Client: The target is the glucose PTS transporter subunit EIIB from Clostridioides difficile: MSKASQQASEYIKLVGGAENVVDVTNCATRLRLTLKDDSIISKEEDFKAVGAHGLVHNGKAIQIIIGLSVPSVREEFENLL

The starting antibody Fv, numbered sequentially along each chain, is: VH: EVQLQQSGPGLVKPSQTLSLTCAISGDSISSEEYNWNWIRQSPSRGLEWLGRTGGPSGGSNDYAVSVKSRITINPDTSKNQFSLQLNSVTPEDTAVYYCARGPFDLLTQTPTAYLDVWGQGTMVTVSS VL: QAVVTQPASVSGSPGQSITISCTGTSSNIGGADDVSWYQQHPGKAPKLIIYEVSKRASGISYRFSGSKSGNTASLTISGLQAEDEANYYCSSRYRGISFGGGTKVTVL

Folding the sequences together gives this model.
């Protein structure tokens, strides 16, 4: 299991499961999500504990700050949806 | 006024690559305010969003699950245009193909879910 | 398969109001205000008429209005005119952009 696959699996749990994910995109360093319910996501500290640099929370628009591995993490994340 | 002008062949043989181009006038492919999309339409499948490129820099393209293994969308900043390549086509890929512009939402830092300017459409038939 | 569903056809007489429904789930229409409507005349590209549930695109007549209740969005065309005869598509955000199957509007 790759590091990207392991991180994607953890991020799925932390954002409330695959069914909570409406849309996925990214920039160079961030995984950008639109969620159904943003009240059930985990705290920023839990994201950092599994390797994220931070979390931006703007309502249902969530950004996980991952770094340059974001394309690989996104691919694995999308495979779990 | 922003206009999108499409070009490319209307007939492609099965197993080959479908390749189309969309030229932008009145706006810049490099604008951080917009993203650039491909959509197709057929009688059996209706309108299908295929993917997009653009928005703030960072190399993010978004592709529909149904085509993500076969699709590439490339911007060409020097020509102010963007392209669609769809590999390994079958007759099920026969459709009218459209390019379209979508605004980028600066507050959420994500593409919006609507398309405000459309190209004229290109009929592509996949047949022997 | 379409993530959102529309009736295949709706008809009305000139001057009447008609409503086209677009039904999805809490994951798309119910969960976000990302509903759009497009008008398409034969041989033409789709044209954006409504975005973000109820906002009219530039140049679109006040006869077109949009709304949402629960998992159903609606497009209402008041004062129906012959030129409104076209296909109408809704769309929502779900893993990109998802379109409904389209509704043919016939003006009697």
């Amino acid at each position: 299991m790759s590091k990207a696959s392991q991180q994607a699996s953890e991020y799925i749990k932390l954002v409330g499961g695959a069914e909570n994910v409406v849309d996925v995109t990214n920039c160079a360093t961030r995984l950008r999500l639109t969620l159904k319910d943003d009240s059930i996501i985990s705290k920023e500290e839990d994201f950092k504990a599994v390797g994220a640099h931070g979390l931006v929370h703007n309502g249902k628009a969530i950004q996980i700050i991952i770094g340059l591995s974001v394309p690989s993490v996104r691919e694995e994340f999308e495979n779990l949806l | 006024e922003v206009q999108l002008q499409q070009s490319g062949p209307g007939l492609v043989k099965p197993s080959q690559t479908l390749s189309l181009t969309c030229a932008i006038s009145g706006d810049s492919i490099s604008s951080e305010e917009y993203n650039w999309n491909w959509i197709r339409q057929s009688p059996s499948r209706g309108l299908e969003w295929l993917g997009r490129t653009g928005g703030p820099s960072g190399g993010s393209n978004d592709y529909a699950v149904s085509v993500k293994s076969r699709i590439t969308i490339n911007p060409d900043t020097s020509k102010n245009q963007f392209s669609l390549q769809l590999n390994s086509v079958t007759p099920e890929d026969t459709a009218v193909y459209y390019c379209a512009r979508g605004p980028f939402d600066l507050l959420t830092q994500t593409p919006t879910a609507y398309l405000d300017v459309w190209g004229q459409g290109t009929m592509v038939t996949v047949s022997s | 398969q379409a993530v959102v569903t529309q009736p295949a056809s709706v008809s009305g007489s000139p001057g009447q109001s008609i409503t086209i429904s677009c039904t999805g789930t809490s994951s798309n229409i119910g969960g976000a205000d990302d509903v759009s409507w497009y008008q398409q005349h034969p041989g033409k590209a789709p044209k954006l008429i409504i975005y973000e549930v109820s906002k009219r695109a530039s140049g679109i007549s006040y006869r077109f209005s949009g709304s949402k209740s629960g998992n159903t969005a609606s497009l209402t065309i008041s004062g129906l005119q012959a030129e409104d005869e076209a296909n109408y598509y809704c769309s929502s955000r779900y893993r990109g952009i998802s379109f409904g199957g389209g509704t043919k509007v016939t003006v009697l």

Consultant: Every structure and effect here comes from prediction, with no experimental confirmation.

Client: Does heavy T108H reduce predicted binding to the target?

Consultant: No, it increases it. Both threonine and histidine rest against the target's A61 from CDR-H3, so the broader ring may simply cover that small side chain better. The edit joins the parent sequence.

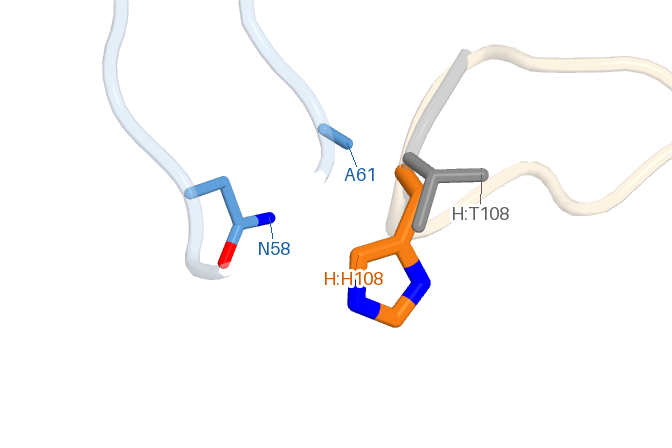
Heavy T108H beside the target's N58 and A61, with the old side chain gray, the new one orange and target residues blue. Here and below, any dashes link polar atoms that lie close in one sampled model; the description keeps to bonds found in a majority of the models.

Client: Sort light R93N into one of three bins: stronger binder, weaker binder, or no change.

Consultant: A much weaker predicted binder, so it is dropped. In CDR-L3, the arginine lies across the target's V22, D23 and T34 and forms a salt bridge with D23. Asparagine is shorter and uncharged, and the model can no longer place the antibody reliably.

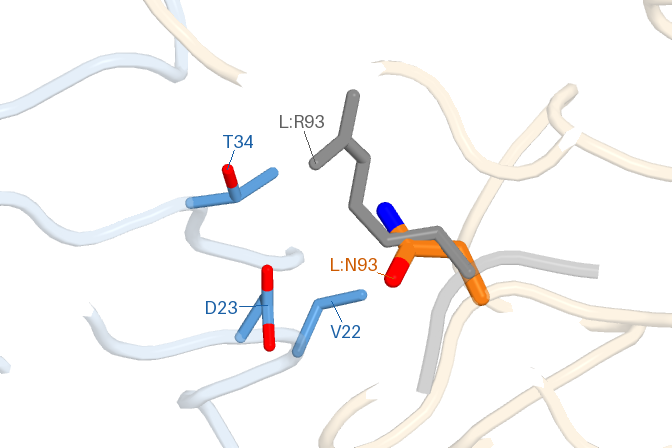
Light R93N with the target's V22, D23 and T34.

Client: Hypothetically, would light R95Y make this binder worse or better?

Consultant: Worse, by prediction, so R95 stays. This CDR-L3 arginine hydrogen-bonds to the target's V21 backbone, pairs backbone to backbone with V22 and leans on L81. Tyrosine keeps all that and adds packing on V21, V22 and D23, so the contacts don't explain the loss.

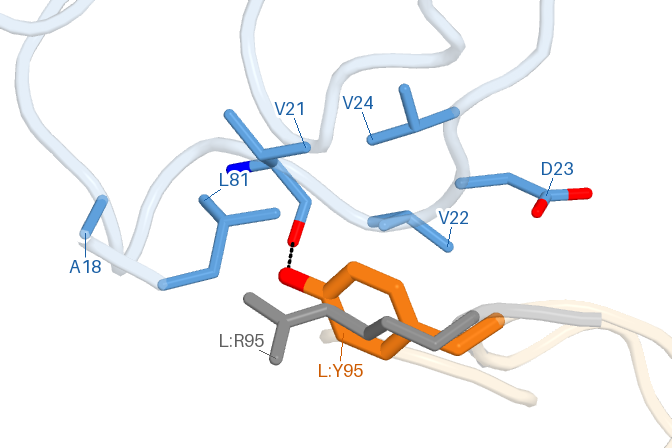
Light R95Y with the target's V21, V22, D23 and L81.

Client: Does heavy G58L reduce the binder's predicted affinity?

Consultant: No, it leaves it about as is. Neither glycine nor leucine makes lasting contact with the target from this CDR-H2 position. Heavy H108 picks up packing on the target's N58, without evident benefit, and the parent sequence keeps glycine.

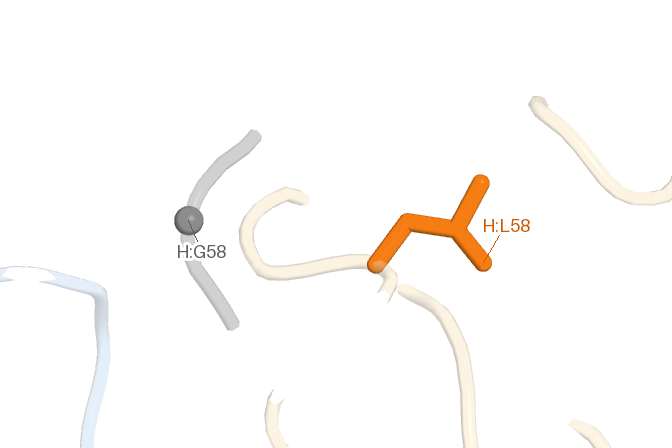
Heavy G58L, with the old binder laid onto the new pose and no target residue near enough to draw.

Client: I'm curious whether heavy N61Y/light R95V leaves the target bound more firmly than the parent sequence does.

Consultant: No, less firmly in the model, and neither edit is kept. Heavy Y61 in CDR-H2 retains the backbone hydrogen bond to the target's R74. Light V95 still pairs with the target's V22 but loses V21 and L81, while light Y94 gains packing on V22.

Elsewhere, heavy S60 loses its bond to the target's N26 backbone, heavy D62 its packing on T25, and light G31 its bond to K60. The loosening is widespread and can't be assigned to either edit alone.

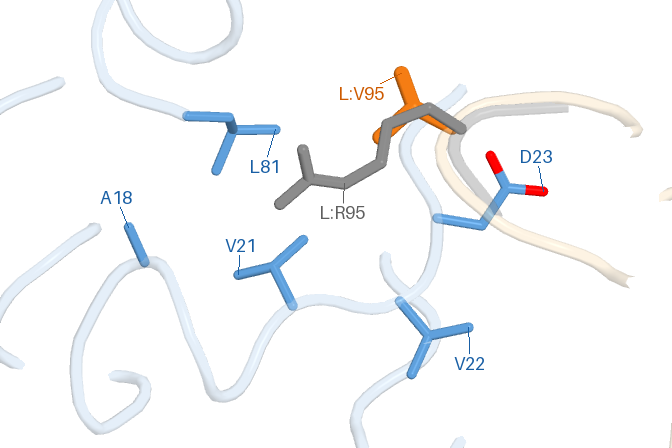
Light R95V with the target's V21, V22, D23 and L81.

Client: Does light S26Y reduce predicted binding?

Consultant: Yes, it reduces it, so serine stays. This CDR-L1 serine only grazes the target's K36, whereas tyrosine packs against it. An aromatic ring can suit a lysine's long side chain, but here the bulk may be hard to accommodate.

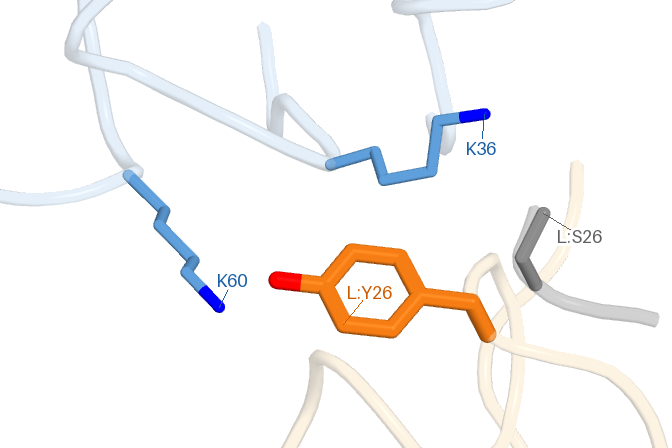
Light S26Y with the target's K36 and K60.

Client: Which bin takes heavy L107Y/A113V: stronger binder, weaker binder, or no change?

Consultant: Stronger binder, as modelled, and both CDR-H3 edits enter the parent sequence. Heavy Y107 keeps leucine's backbone hydrogen bond to the target's N58 and adds packing against it. Heavy V113 just brushes the target's D23, where alanine had no stable contact. A flat ring against an amide is a plausible gain, but neither edit is tested alone.

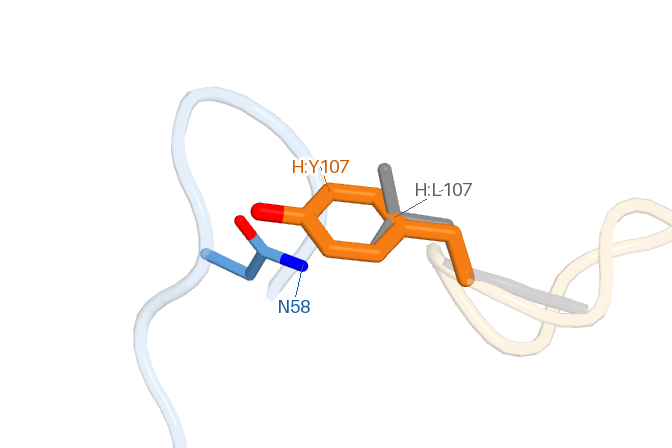
Heavy L107Y with the target's N58.

Client: Would heavy P111A/light R93S make the binder worse or better?

Consultant: Far worse in the prediction, with no dependable pose, so both are discarded. Heavy P111 only skims the target's T25, though it may stiffen CDR-H3. Serine at light 93 has neither arginine's reach across the target's V22 and T34 nor its charge for D23. That could suffice, given light R93N, but the proline's share is unknown.

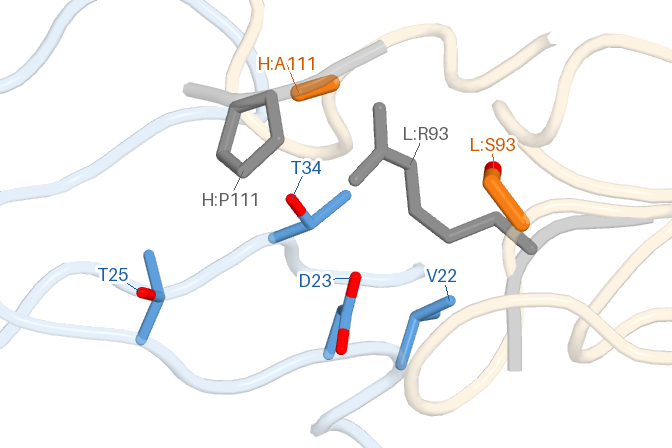
Light R93S and heavy P111A laid onto the earlier design's pose, with the target's V22, D23, T25 and T34.

Client: Does heavy G58L/light G96I reduce predicted affinity?

Consultant: Yes, sharply, and both glycines stay. In the parent sequence, heavy G58 now grazes the target's C27 and A28, while light G96 in CDR-L3 hydrogen-bonds through its backbone to D23. The edited antibody has no trustworthy placement. Heavy G58L alone was tolerated in an earlier parent sequence, which casts suspicion on light G96I without isolating it.

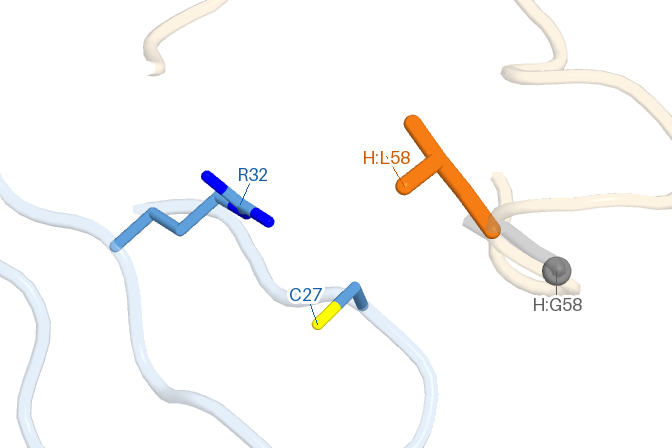
Heavy G58L with the target's C27 and R32.

Client: Does light S27E leave the target bound more firmly than the parent sequence does?

Consultant: No, less firmly by prediction, so it is set aside. The CDR-L1 serine sits at the fringe of the target's E19, V22 and K36. Glutamate only brushes K36 and forms no salt bridge. Repulsion from the target's E19 is one possible cost.

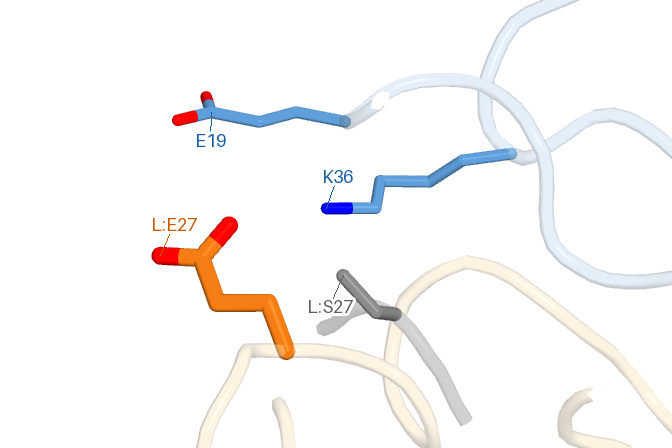
Light S27E with the target's E19 and K36.

Client: Does light G96N reduce predicted binding?

Consultant: Yes, greatly, and it is not kept. The backbone bond to the target's D23 survives, and light S26 gains a hydrogen bond to K36, but heavy D62 stops packing on T25. Glycine may allow a loop shape or close approach that side chains hinder, which would also fit the candidate with light G96I.

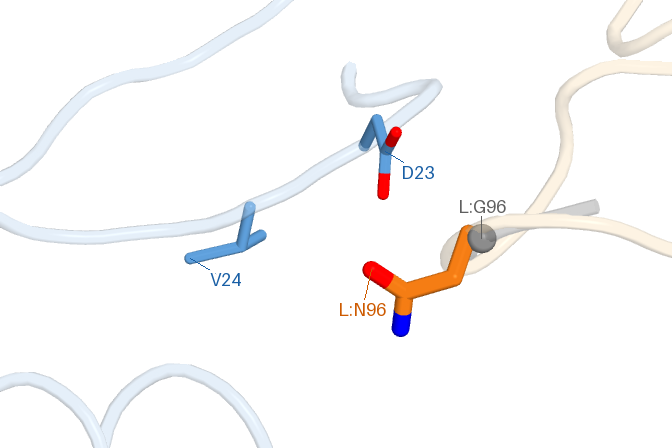
Light G96N with the target's D23 and V24.

Client: Sort heavy H108T: stronger binder, weaker binder, or no change?

Consultant: Weaker predicted binder, so histidine remains. The restored threonine still packs on the target's A61, and heavy Y107 even gains a hydrogen bond to N58. The contacts don't account for the drop, but histidine is now favored in two different backgrounds.

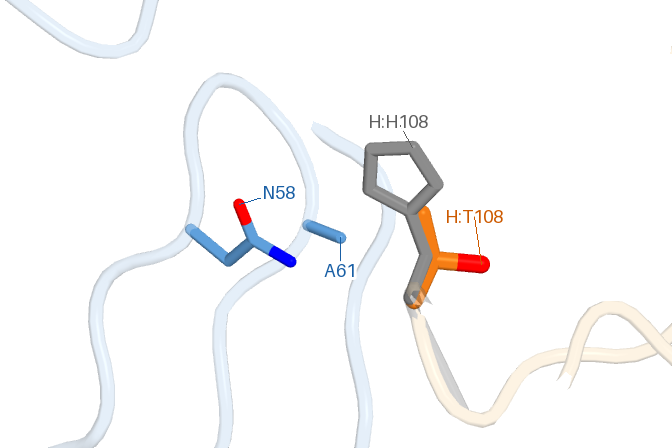
Heavy H108T with the target's N58 and A61.

Client: Hypothetically, would light G31A make binding worse or better?

Consultant: Neither, in the model, and the parent sequence is unchanged. Alanine preserves this CDR-L1 glycine's backbone hydrogen bond to the target's K60 and adds packing on K36, which light S26 now also hydrogen-bonds. A methyl group seems to fit without adding much.

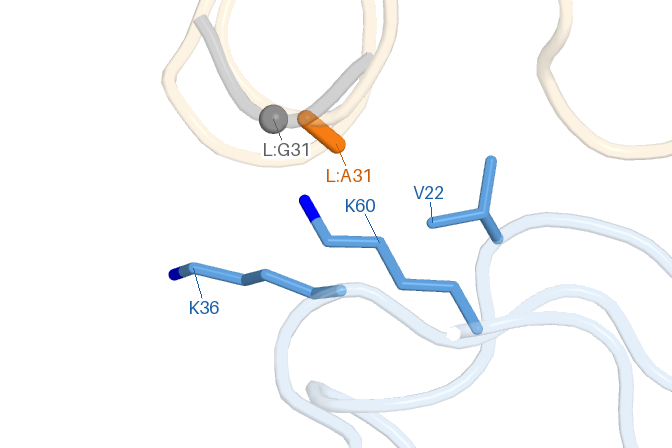
Light G31A with the target's V22, K36 and K60.

Client: Does light G31R reduce predicted affinity?

Consultant: Yes, it reduces it, so glycine stays. Arginine keeps the bond to the target's K60, packs on V22 and K36, and hydrogen-bonds to the L35 backbone. Light S26 again bonds to the target's K36. Placing a large positive side chain near those lysines may cost more than the new contacts return.

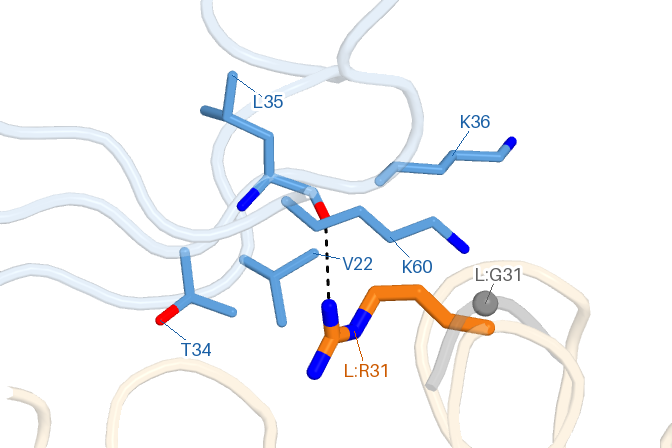
Light G31R with the target's V22, L35, K36 and K60.

Client: I'd like to know whether light S26F holds the target more firmly than the parent sequence does.

Consultant: No, far less firmly, as computed, and it is dropped. Like tyrosine, phenylalanine turns serine's glancing contact with the target's K36 into packing. Both rings fare badly, which suggests this spot suits a small polar residue, though the contacts don't show why the loss is so large.

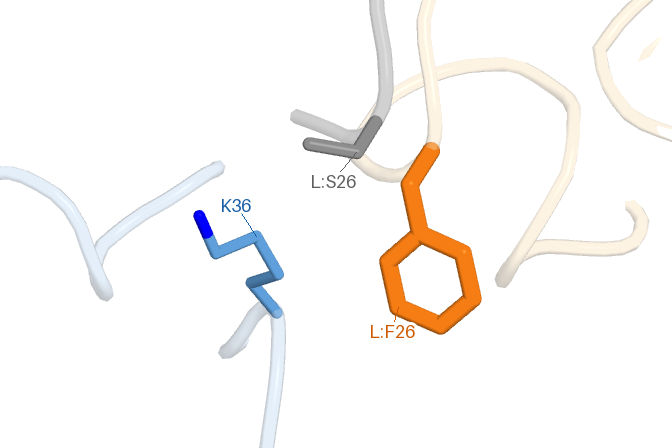
Light S26F with the target's K36.

Client: Does light R93L reduce predicted binding?

Consultant: Yes, severely, so arginine stays. Leucine preserves the packing on the target's V22, D23 and T34 but cannot form the salt bridge with D23. With the asparagine and serine candidates, this points to the charge pairing as what matters most here.

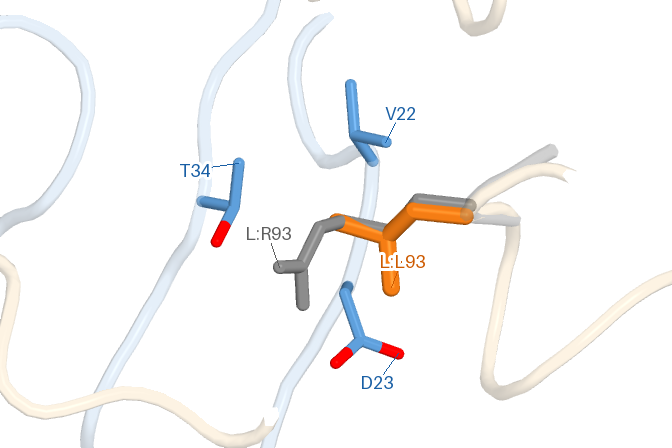
Light R93L with the target's V22, D23 and T34.

Client: Where does light A32L go: stronger binder, weaker binder, or no change?

Consultant: Stronger predicted binder, and it joins the parent sequence. The CDR-L1 alanine has no consistent target contact, whereas leucine reaches the target's V22 and T34, probably covering their nonpolar surfaces beside light R93. Light S27 also settles against the target's K36, while light R95 gives up its hydrogen bond to the V21 backbone.

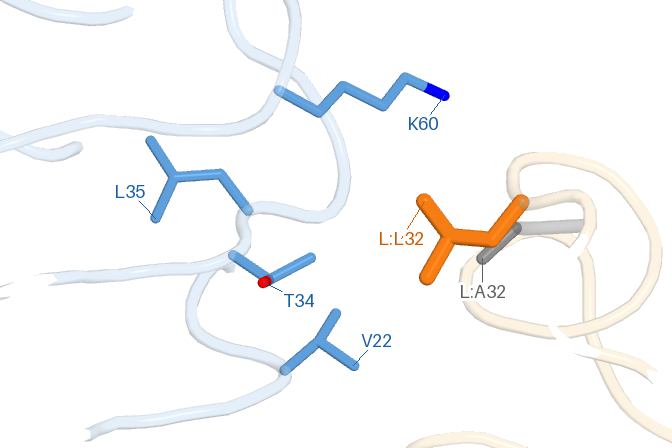
Light A32L with the target's V22, T34, L35 and K60.

Client: Which design is best overall?

Consultant: The one carrying heavy L107Y/T108H/A113V and light A32L. It is predicted to bind far better than the start, with a confidently modelled interface. Its sequence is: VH: EVQLQQSGPGLVKPSQTLSLTCAISGDSISSEEYNWNWIRQSPSRGLEWLGRTGGPSGGSNDYAVSVKSRITINPDTSKNQFSLQLNSVTPEDTAVYYCARGPFDLYHQTPTVYLDVWGQGTMVTVSS VL: QAVVTQPASVSGSPGQSITISCTGTSSNIGGLDDVSWYQQHPGKAPKLIIYEVSKRASGISYRFSGSKSGNTASLTISGLQAEDEANYYCSSRYRGISFGGGTKVTVL

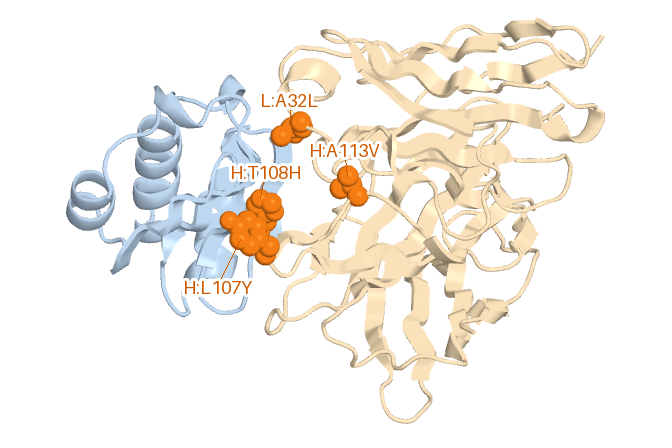
The whole final complex, with the target pale blue, the binder pale orange and side chains that differ from the start as orange spheres.

Client: What does this target want from a binder?

Consultant: The predictions favor a long positive side chain at light 93, pairing with the target's D23, and a hydrophobic one at light 32, covering V22 and T34. Light G96 and R95 hold the same target strand through backbone hydrogen bonds, and glycine and arginine are the preferred residues there. Light 31, whose backbone bonds to the target's K60, does best as glycine or alanine.

In CDR-H3, the predictions favor histidine at heavy 108 against the target's A61, and tyrosine at heavy 107 against N58, the latter assessed only together with heavy V113. Heavy Q109 hydrogen-bonds to the target's R32 and Q63. Heavy S60, N61, D62 and K68 supply polar contacts to the target's T25, N26, R74 and E78, though no candidate tests any of these residues alone.

The predictions argue against removing the charge at light 93, adding a side chain at light 96, or placing aromatic rings at light 26, glutamate at light 27 or arginine at light 31. Extra contact is not enough by itself, particularly around the target's K36, where bulkier replacements touch more and are predicted to bind worse.